Substitutions in an antibody Fv against ribonuclease VapC1

The target was ribonuclease VapC1 from Aquifex aeolicus: MNSEKVFVDGNVIVDIFDERRVNHKYSVQAIRILLANKFDLLTSSDLITTVYYVLSKIDKKKALSDIKEVVNILEIIPFGKAEVEKAIELMEGDKNFKDLEDTLQYVLAKKEGCKLILSNDKSFYSPDIEVLTTEEFCERWNTL

The starting Fv, with its heavy chain (HC) and light chain (LC) each numbered sequentially, was: VH: QITLKESGPTLVKPTQTLTLTCTVSGFSLTSYAIHWIRQPPGKALEWLGVIILVEIQIYNAAFMSRLTITKDNSKNQVVLTMNNMDPVDTATYYCARTTYYRPESFYWGQGTLVTVSS VL: DIQMTQSPSSLSASVGDRVTITCKASQDIYKGVAWYQQKPGKAPKLLIYDASNLQTGVPDRFSGSGYGTDFTFTISSLQPEDIATYFCQQVKIYPLTFGQGTKLEIK

Predicted structure:
């Protein structure tokens, strides 16, 4: 079976571990569907530290345990100067790229050949890789 | 030493709810997925489901209407709950661990026989 | 669901014989097969993972091969302690599934 790659944005990861968040149930269901269908799930190394920061404001010890769990189901994409420079270049050349963090995530998803970006940031721009919210993803699969 | 041990009742009456606890040692539940598998006497193994994260479970569709798997990472425990037991559910129940990302094989507990009869 | 069709269902052989058991997957699972030995009243014991990799501590008379849909498990020289039921398992597609087993007996 050919494994398709899905980039998971940090807001989806935070959703999984914080039941107070509006998208918690959809994000849990989306990840369940992806794991059940053996998709390769990826995220960036900078998003992991951002997720830890957000979760640690609730419970610092639990936040580390949550990160330990999530890194076992997600491939962590490293990045450096080349990826940062590409993101800057895209923002300078295409006005639709409005946010450097989102643009870097797009660069990493593209580099790894991801078929889908899963993000609850409705302003996330991608010219070619499909972007779905977790609710949109769940509705598409008709598994709710 | 890596161990998984199933505990709970060995006799359950029809319609009752079965609760089994898998207690693990020698590894962290945050690093591994825990599966439940059963084997009816003299029959093939049947995969019931897996818990990957605290709120992420995948169930065999044949059982999902009456099956719940939960875990507590701090207690090293995974709990199987199966509603509306029937004599056909008589089996040895195992918990087993795998890596989360791409399971290659199971590391098994010793199993516990559960008999469902009047 | 992927069906794992295991054959034969039972097998009688003499000590020293070469024993071969097969599993066929209903769709492509690459190398995603494990082989287990199960003695009465015991949990399955892993012998072979990823189709052909010998688990640590398992005698080298046990081997596995295959890719895709057709998988083979071999005991090169049967020993008295090898009396057991042997199972294949696919580990690539949920729900995870097992072969029906092969009961191995000594003549």
């Amino acid at each position: 079976m050919n494994s398709e790659k899905v980039f998971v944005d940090g807001n989806v990861i935070v959703d999984i571990f914080d039941e107070r968040r509006v998208n918690h149930k959809y994000s849990v269901q989306a990840i369940r569907i992806l794991l059940a269908n053996k998709f390769d799930l990826l995220t960036s190394s900078d998003l992991i530290t951002t997720v830890y920061y957000v979760l640690s404001k609730i419970d610092k010890k639990k936040a580390l345990s949550d990160i330990k769990e999530v890194v076992n189901i997600l491939e962590i994409i490293p990045f450096g100067k080349a990826e940062v420079e590409k993101a800057i270049e895209l923002m300078e050349g295409d006005k639709n790229f409005k946010d450097l963090e989102d643009t870097l995530q797009y660069v990493l998803a593209k580099k790894e050949g991801c078929k889908l970006i899963l993000s609850n940031d409705k302003s996330f721009y991608s010219p070619d890789i499909e972007v779905l919210t977790t609710e949109e993803f769940c509705e598409r699969w008709n598994t709710l | 030493q890596i161990t998984l041990k199933e505990s709970g009742p060995t006799l359950v009456k029809p319609t009752q709810t079965l609760t089994l606890t898998c207690t693990v040692s020698g590894f962290s539940l945050t690093s591994y997925a825990i599966h439940w598998i059963r084997q009816p006497p003299g029959k093939a193994l049947e995969w019931l489901g897996v818990i990957i994260l605290v709120e992420i479970q995948i169930y065999n569709a044949a059982f999902m209407s009456r099956l719940t798997i939960t875990k507590d990472n701090s207690k090293n425990q995974v709990v199987l709950t199966m509603n509306n037991m029937d004599p056909v559910d008589t089996a040895t129940y195992y918990c087993a661990r795998t890596t989360y990302y791409r399971p290659e094989s199971f590391y098994w507990g010793q199993g516990t026989l559960v008999t469902v009869s009047s | 669901d992927i069906q794992m069709t295991q054959s034969p269902s039972s097998l009688s052989a003499s000590v020293g014989d070469r024993v071969t058991i097969t599993c066929k997957a209903s769709q492509d699972i690459y190398k995603g097969v494990a082989w287990y030995q199960q003695k009465p009243g015991k949990a399955p014991k892993l012998l072979i993972y990823d189709a052909s990799n010998l688990q640590t501590g398992v005698p080298d008379r046990f081997s596995g091969s295959g890719y895709g849909t057709d998988f083979t498990f071999t005991i090169s020289s049967l020993q008295p302690e090898d009396i057991a039921t042997y199972f294949c398992q696919q580990v690539k597609i949920y729900p995870l599934t097992f072969g029906q087993g092969t009961k191995l007996e000594i003549k």

All structures and binding effects described here were computed rather than measured.

Mutant 1. HC Q57D gave no predicted change in binding from the starting design. In CDR-H2, HC Gln57 had formed a backbone hydrogen bond to target Arg32, and aspartate kept that bond while adding a salt bridge to the same residue. The new charge pair brought no net benefit, possibly because the cost of desolvating it offset the attraction. The starting design remained the current lead.

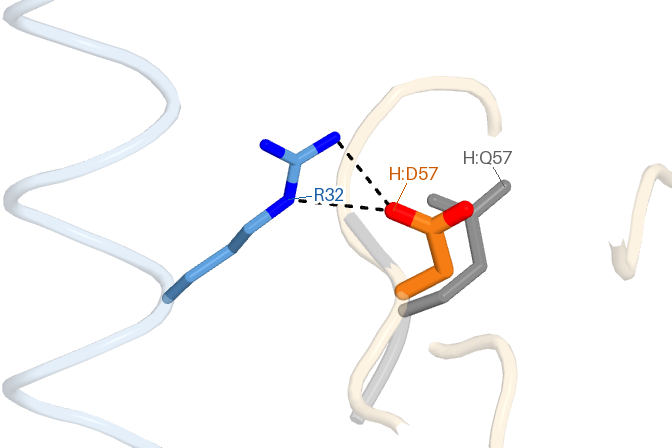
HC Q57D beside target Arg32, with the old side chain in gray, the new one in orange and the target in blue. Dashes in these pictures mark polar contacts in a single prediction; the discussion ignores those that don't recur across predictions.

Mutant 2. HC Y101R was predicted to be favorable for binding. HC Tyr101, in CDR-H3, had rested against target Ile73, whereas arginine lay against target Glu75 and formed a salt bridge with it. HC Ile52 picked up a contact with target Ile73. A long, flexible cation appeared to suit this partly acidic surface better than an aromatic ring, and the mutant became the current lead.

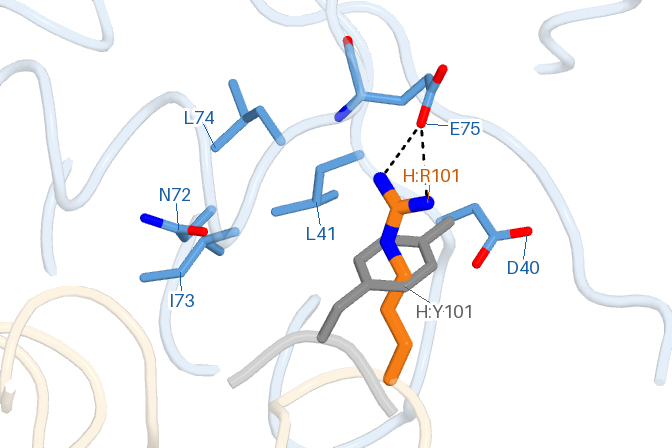
HC Y101R with target Asp40, Asn72, Ile73 and Glu75 among the surrounding residues.

Mutant 3. Relative to the current lead, HC E55Q seemed to favor complex formation in the model. HC Glu55, in CDR-H2, had only grazed the target, and in the starting design it sat near the like charge of target Glu19. Glutamine, similar in size but neutral, packed against target Phe17. Removing the charge probably eased repulsion and made a hydrophobic neighbor easier to approach. The substitution was carried forward.

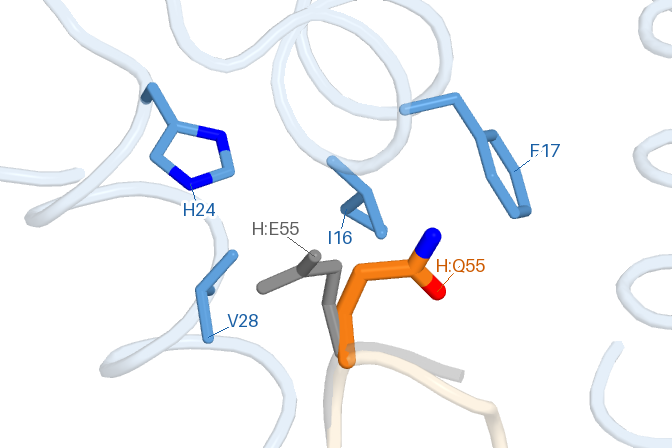
HC E55Q with target Ile16, Phe17, His24 and Val28.

Mutant 4. The HC Q57K variant was predicted to be an impaired binder, although with some doubt. The backbone hydrogen bond from HC Gln57 to target Arg32 disappeared, leaving lysine in only marginal contact, and neighboring HC Ile58 exchanged its packing on target Leu35 for Arg32. Repulsion between the two positive side chains may have disturbed this stretch of CDR-H2. Glutamine was retained.

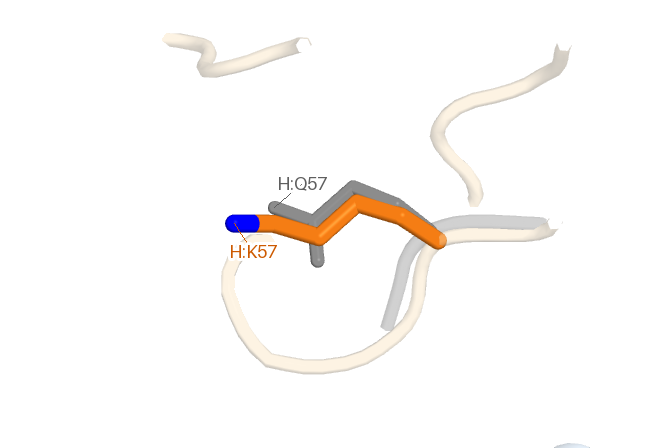
HC Q57K, with no target residue near enough to be drawn.

Mutant 5. HC Y100H produced no change from the current lead in computed binding. In CDR-H3, HC Tyr100 had contacted target Leu35 and Ile73 and hydrogen-bonded to the Leu35 backbone. The smaller histidine ring kept Ile73 but traded Leu35 for target Asn72, while HC Thr30 lost its backbone hydrogen bond to Asn72. These changes apparently balanced out, and the mutant was set aside.

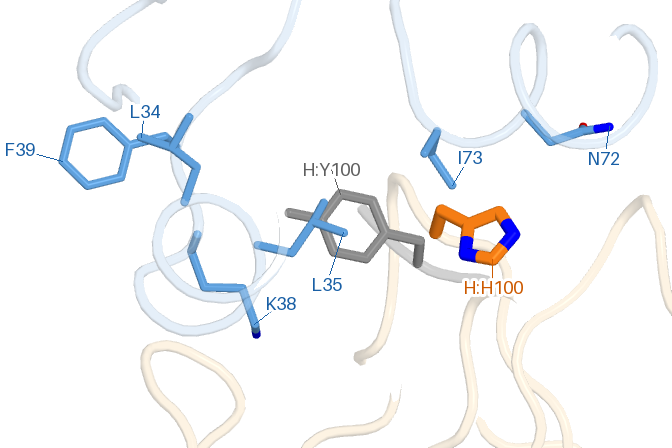
HC Y100H with target residues including Leu35, Lys38, Asn72 and Ile73.

Mutant 6. HC T98G and LC G32E, made together, were favorable for predicted binding. In CDR-L1, LC Gly32 had scarcely reached target Met1, whereas glutamate packed against it and formed a salt bridge with target Lys38. HC position 98, in CDR-H3, made no persistent target contact as either threonine or glycine. The salt bridge was the more visible change, but this comparison could not assign the gain to either substitution. Both entered the current lead.

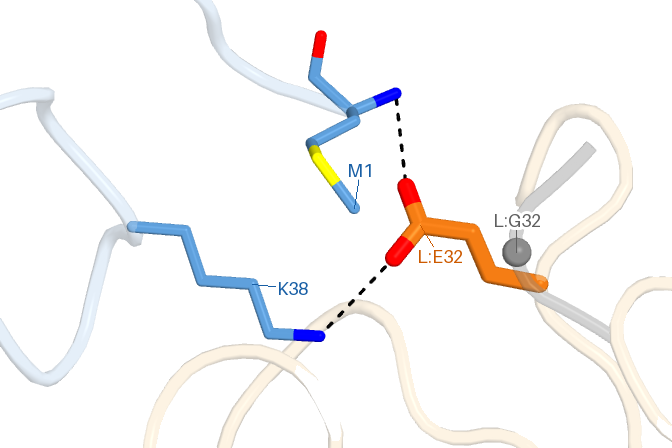
LC G32E with target Met1 and Lys38.

Mutant 7. Compared with the current lead, HC V54M was predicted to disfavor complex formation. Methionine preserved the backbone hydrogen bond from this CDR-H2 position to target Glu69 and added packing against target Ile16, Phe17 and Val70. The added contacts did not explain the decline. One possibility is that compact, β-branched valine supported the loop's shape better than a long, flexible side chain. Valine was kept.

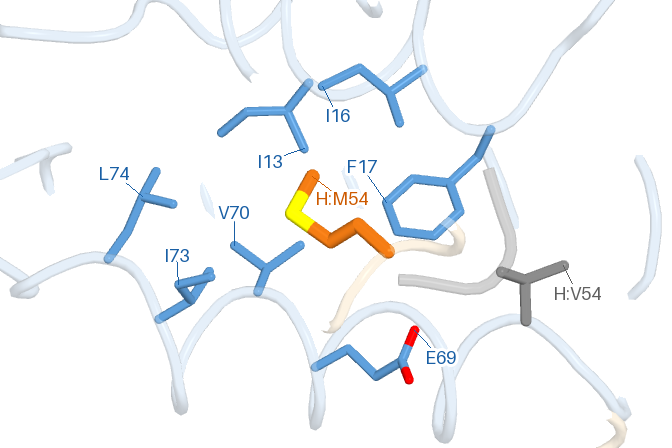
HC V54M, with the old binder laid onto the new pose, near target Ile16, Phe17, Glu69 and Val70.

Mutant 8. The HC Q55L variant was modelled as an equivalent binder. HC Gln55 had lain against target Ile16 and Phe17, but leucine, despite being more hydrophobic, contacted target Glu19 instead. The similar results for a polar and a nonpolar side chain suggested that the earlier gain at this position came mainly from removing the negative charge. The current lead was unchanged.

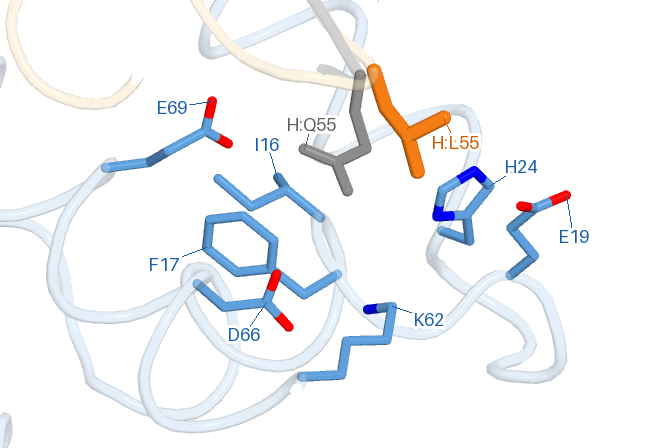
HC Q55L with target residues including Ile16, Phe17, Glu19 and His24.

Mutant 9. HC R101M left predicted binding level with the current lead. In that lead, HC Arg101 now formed its salt bridge with target Asp40, hydrogen-bonded to target Lys38 and Phe39, and touched target Met1. Methionine kept only the Met1 contact, while HC Tyr100 gained interactions with target Asn72. The positive charge therefore seemed dispensable, and a long, flexible shape may have mattered more. Arginine stayed in place.

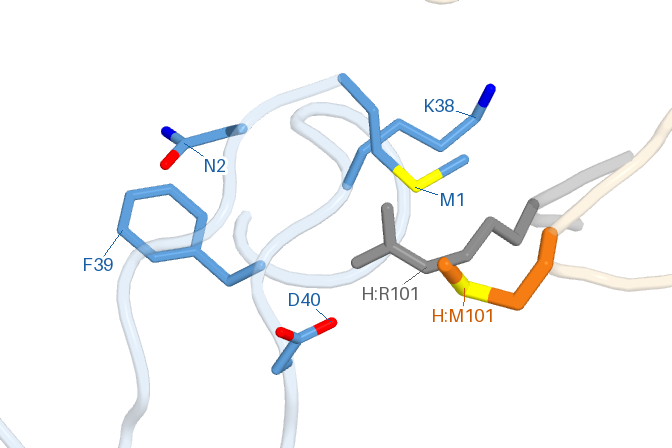
HC R101M with target Met1, Asn2, Lys38, Phe39 and Asp40.

Mutant 10. The reversion LC E32G was neutral for computed binding. It removed the glutamate's packing on target Met1 and its salt bridge with target Lys38, although LC Tyr30 gained a hydrogen bond to the Met1 backbone. Because this mutant still carried HC T98G, it pointed to that substitution as the likelier source of the gain in mutant 6, perhaps through a change in CDR-H3 conformation. The current lead kept LC Glu32.

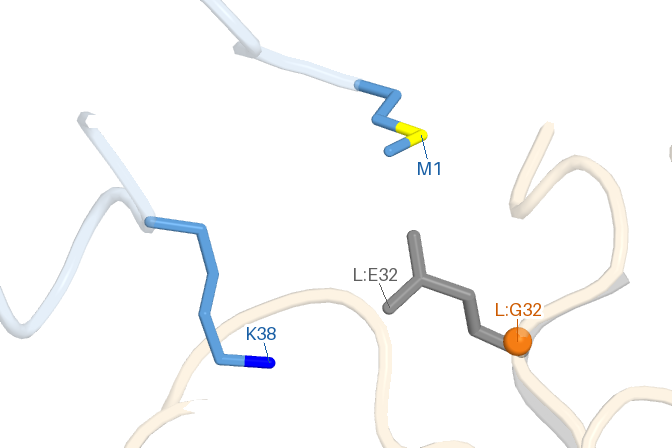
LC E32G with target Met1 and Lys38.

Mutant 11. Relative to the current lead, the paired reversions HC Q55E and HC R101Y were predicted to disfavor complex formation strongly. HC Glu55 left target Ile16 and Phe17 for Val28 and a backbone hydrogen bond to Arg32. HC Tyr101 made no lasting contact, forfeiting the arginine's interactions with target Met1, Lys38, Phe39 and Asp40. The loss agreed with mutants 2 and 3, but could not be divided between the reversions. Neither was adopted.

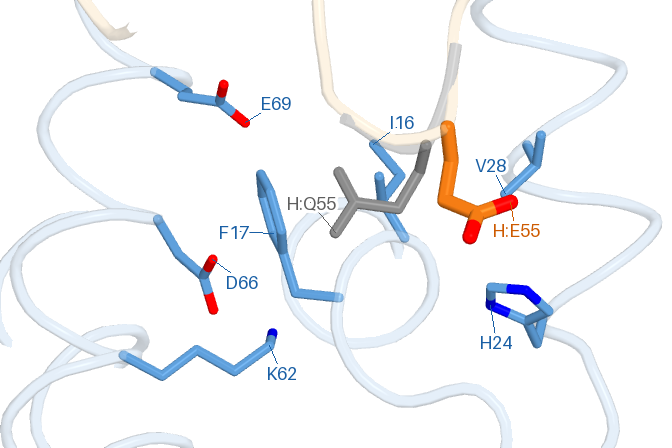
HC Q55E with target residues including Ile16, Phe17, His24 and Val28.

Mutant 12. HC Y100H, now made in a lead containing HC Gly98 and LC Glu32, gave an improved binder by prediction. Histidine packed against both target Leu35 and Ile73, as tyrosine had, and HC Gln55 gained a hydrogen bond to target Glu19. In mutant 5 the same substitution had lost Leu35 and been neutral, so the intervening changes may have let the smaller ring sit better. This mutant became the current lead.

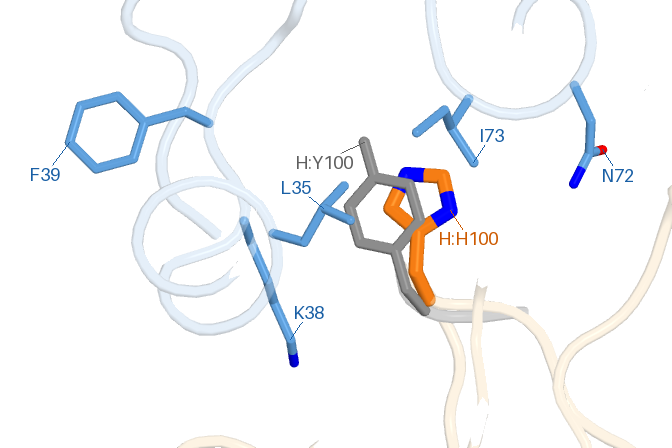
HC Y100H with target Leu35, Lys38, Phe39, Asn72 and Ile73.

Mutant 13. HC V54N was a large regression from the current lead in predicted binding. Asparagine retained the backbone hydrogen bond to target Glu69 but lost the valine's contact with target Phe17. Nearby, HC Gln55 parted from target Ile16, and HC Ile56 from target Ile31. A polar amide was probably a poor match for this hydrophobic patch. Together with mutant 7, the result suggested a need for a side chain both small and nonpolar, and valine remained.

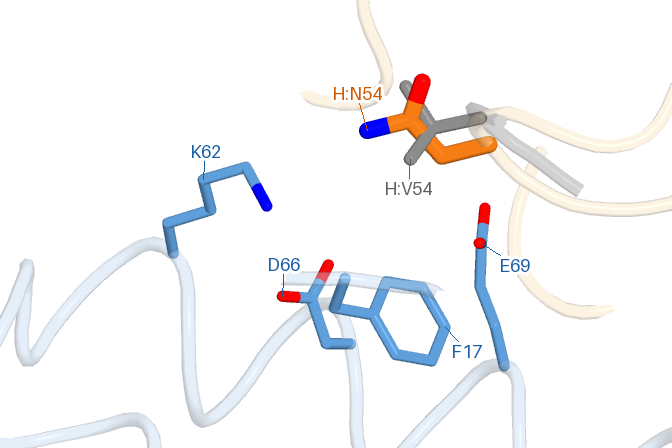
HC V54N with target Phe17, Lys62, Asp66 and Glu69.

Mutant 14. HC R101K was predicted to be neutral for binding. Lysine preserved the salt bridge with target Asp40, gave up the arginine's hydrogen bond to the target Phe39 backbone, and packed against target Met1. Like methionine, it offered a long, flexible side chain, which supported the view that the guanidinium group itself was not required. The substitution was not carried forward.

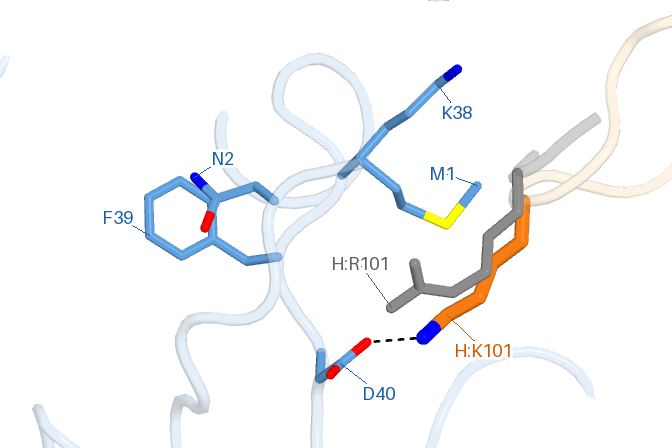
HC R101K with target Met1, Asn2, Lys38, Phe39 and Asp40.

Mutant 15. Against the current lead, HC R102Y seemed to disfavor modelled complex formation. Neither residue at this CDR-H3 position engaged the target consistently, so direct contacts offered no explanation. Elsewhere, HC Ser31 lost its backbone hydrogen bond to target Asn72 and HC Gln55 lost contact with target Ile16, which could reflect an indirect effect on loop placement. Arginine was retained.

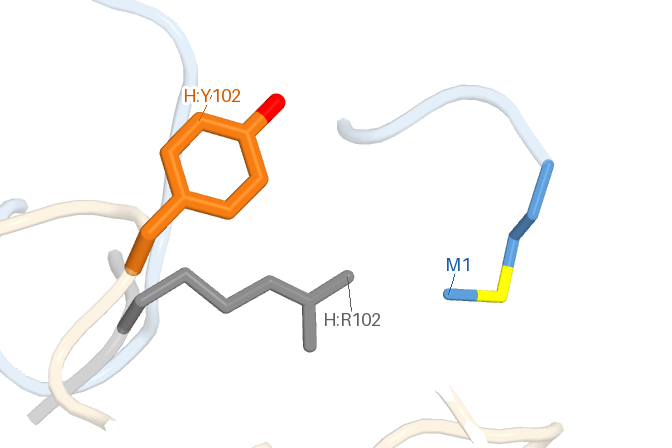
HC R102Y with target Met1.

Mutant 16. The HC H100N variant was computed to be an impaired binder. Whereas HC His100 had rested on target Leu35 and Ile73, asparagine only brushed Leu35, and the hydrogen bond between HC Gln55 and target Glu19 was lost. Since both tyrosine and histidine had packed here, asparagine probably lacked the ring surface needed to cover these aliphatic residues. Histidine was kept.

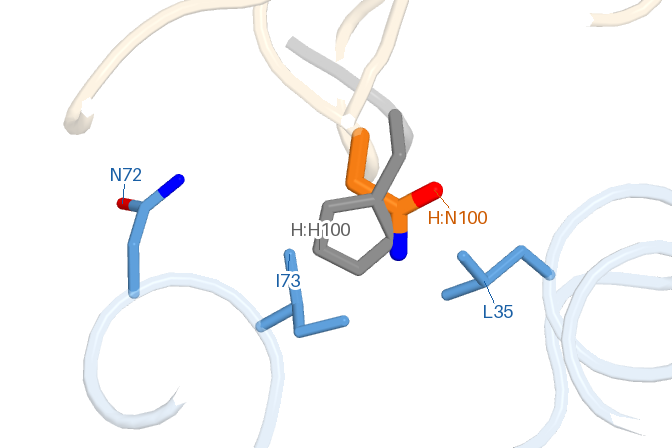
HC H100N with target Leu35, Asn72 and Ile73.

The best design overall was mutant 12, which combined HC E55Q, T98G, Y100H and Y101R with LC G32E. It was predicted to bind far better than the starting Fv, and its interface was modelled with confidence.

Its sequence was: VH: QITLKESGPTLVKPTQTLTLTCTVSGFSLTSYAIHWIRQPPGKALEWLGVIILVQIQIYNAAFMSRLTITKDNSKNQVVLTMNNMDPVDTATYYCARGTHRRPESFYWGQGTLVTVSS VL: DIQMTQSPSSLSASVGDRVTITCKASQDIYKEVAWYQQKPGKAPKLLIYDASNLQTGVPDRFSGSGYGTDFTFTISSLQPEDIATYFCQQVKIYPLTFGQGTKLEIK

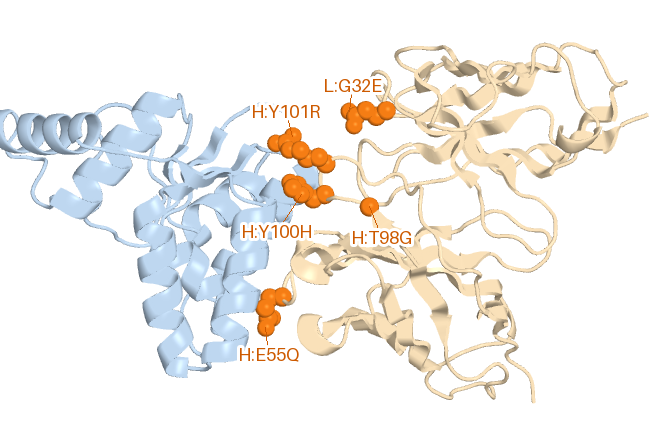
The whole final complex, with the target in pale blue, the binder in pale orange and the side chains that differ from the start as orange spheres.

The predictions favored an interface built around CDR-H2. HC Ile52, Leu53, Val54, Ile56 and Ile58 covered a largely hydrophobic target surface that included Phe17, Ile31, Leu35, Ala36 and Ile73. Around them, the backbones of HC Ser31, Val54 and Gln57 and LC Val91 hydrogen-bonded to target Asn72, Glu69, Arg32 and Lys38, respectively. The framework residues HC Lys71 and Asn73 also engaged target Glu69.

Among the positions varied, the predictions favored a small, branched, nonpolar residue at HC 54 and an uncharged one at HC 55. In CDR-H3 they favored glycine at HC 98, a ring at HC 100 (preferably histidine in the final background), and a long, flexible side chain at HC 101, where arginine, lysine and methionine served about equally. They argued against methionine or asparagine at HC 54, glutamate at HC 55, asparagine at HC 100, tyrosine at HC 101 or 102, and probably lysine at HC 57. Salt bridges from HC 57, HC 101 or LC 32 added little to predicted binding on their own, so fitting the hydrophobic surface and avoiding like charges appeared to be the better guides for this target.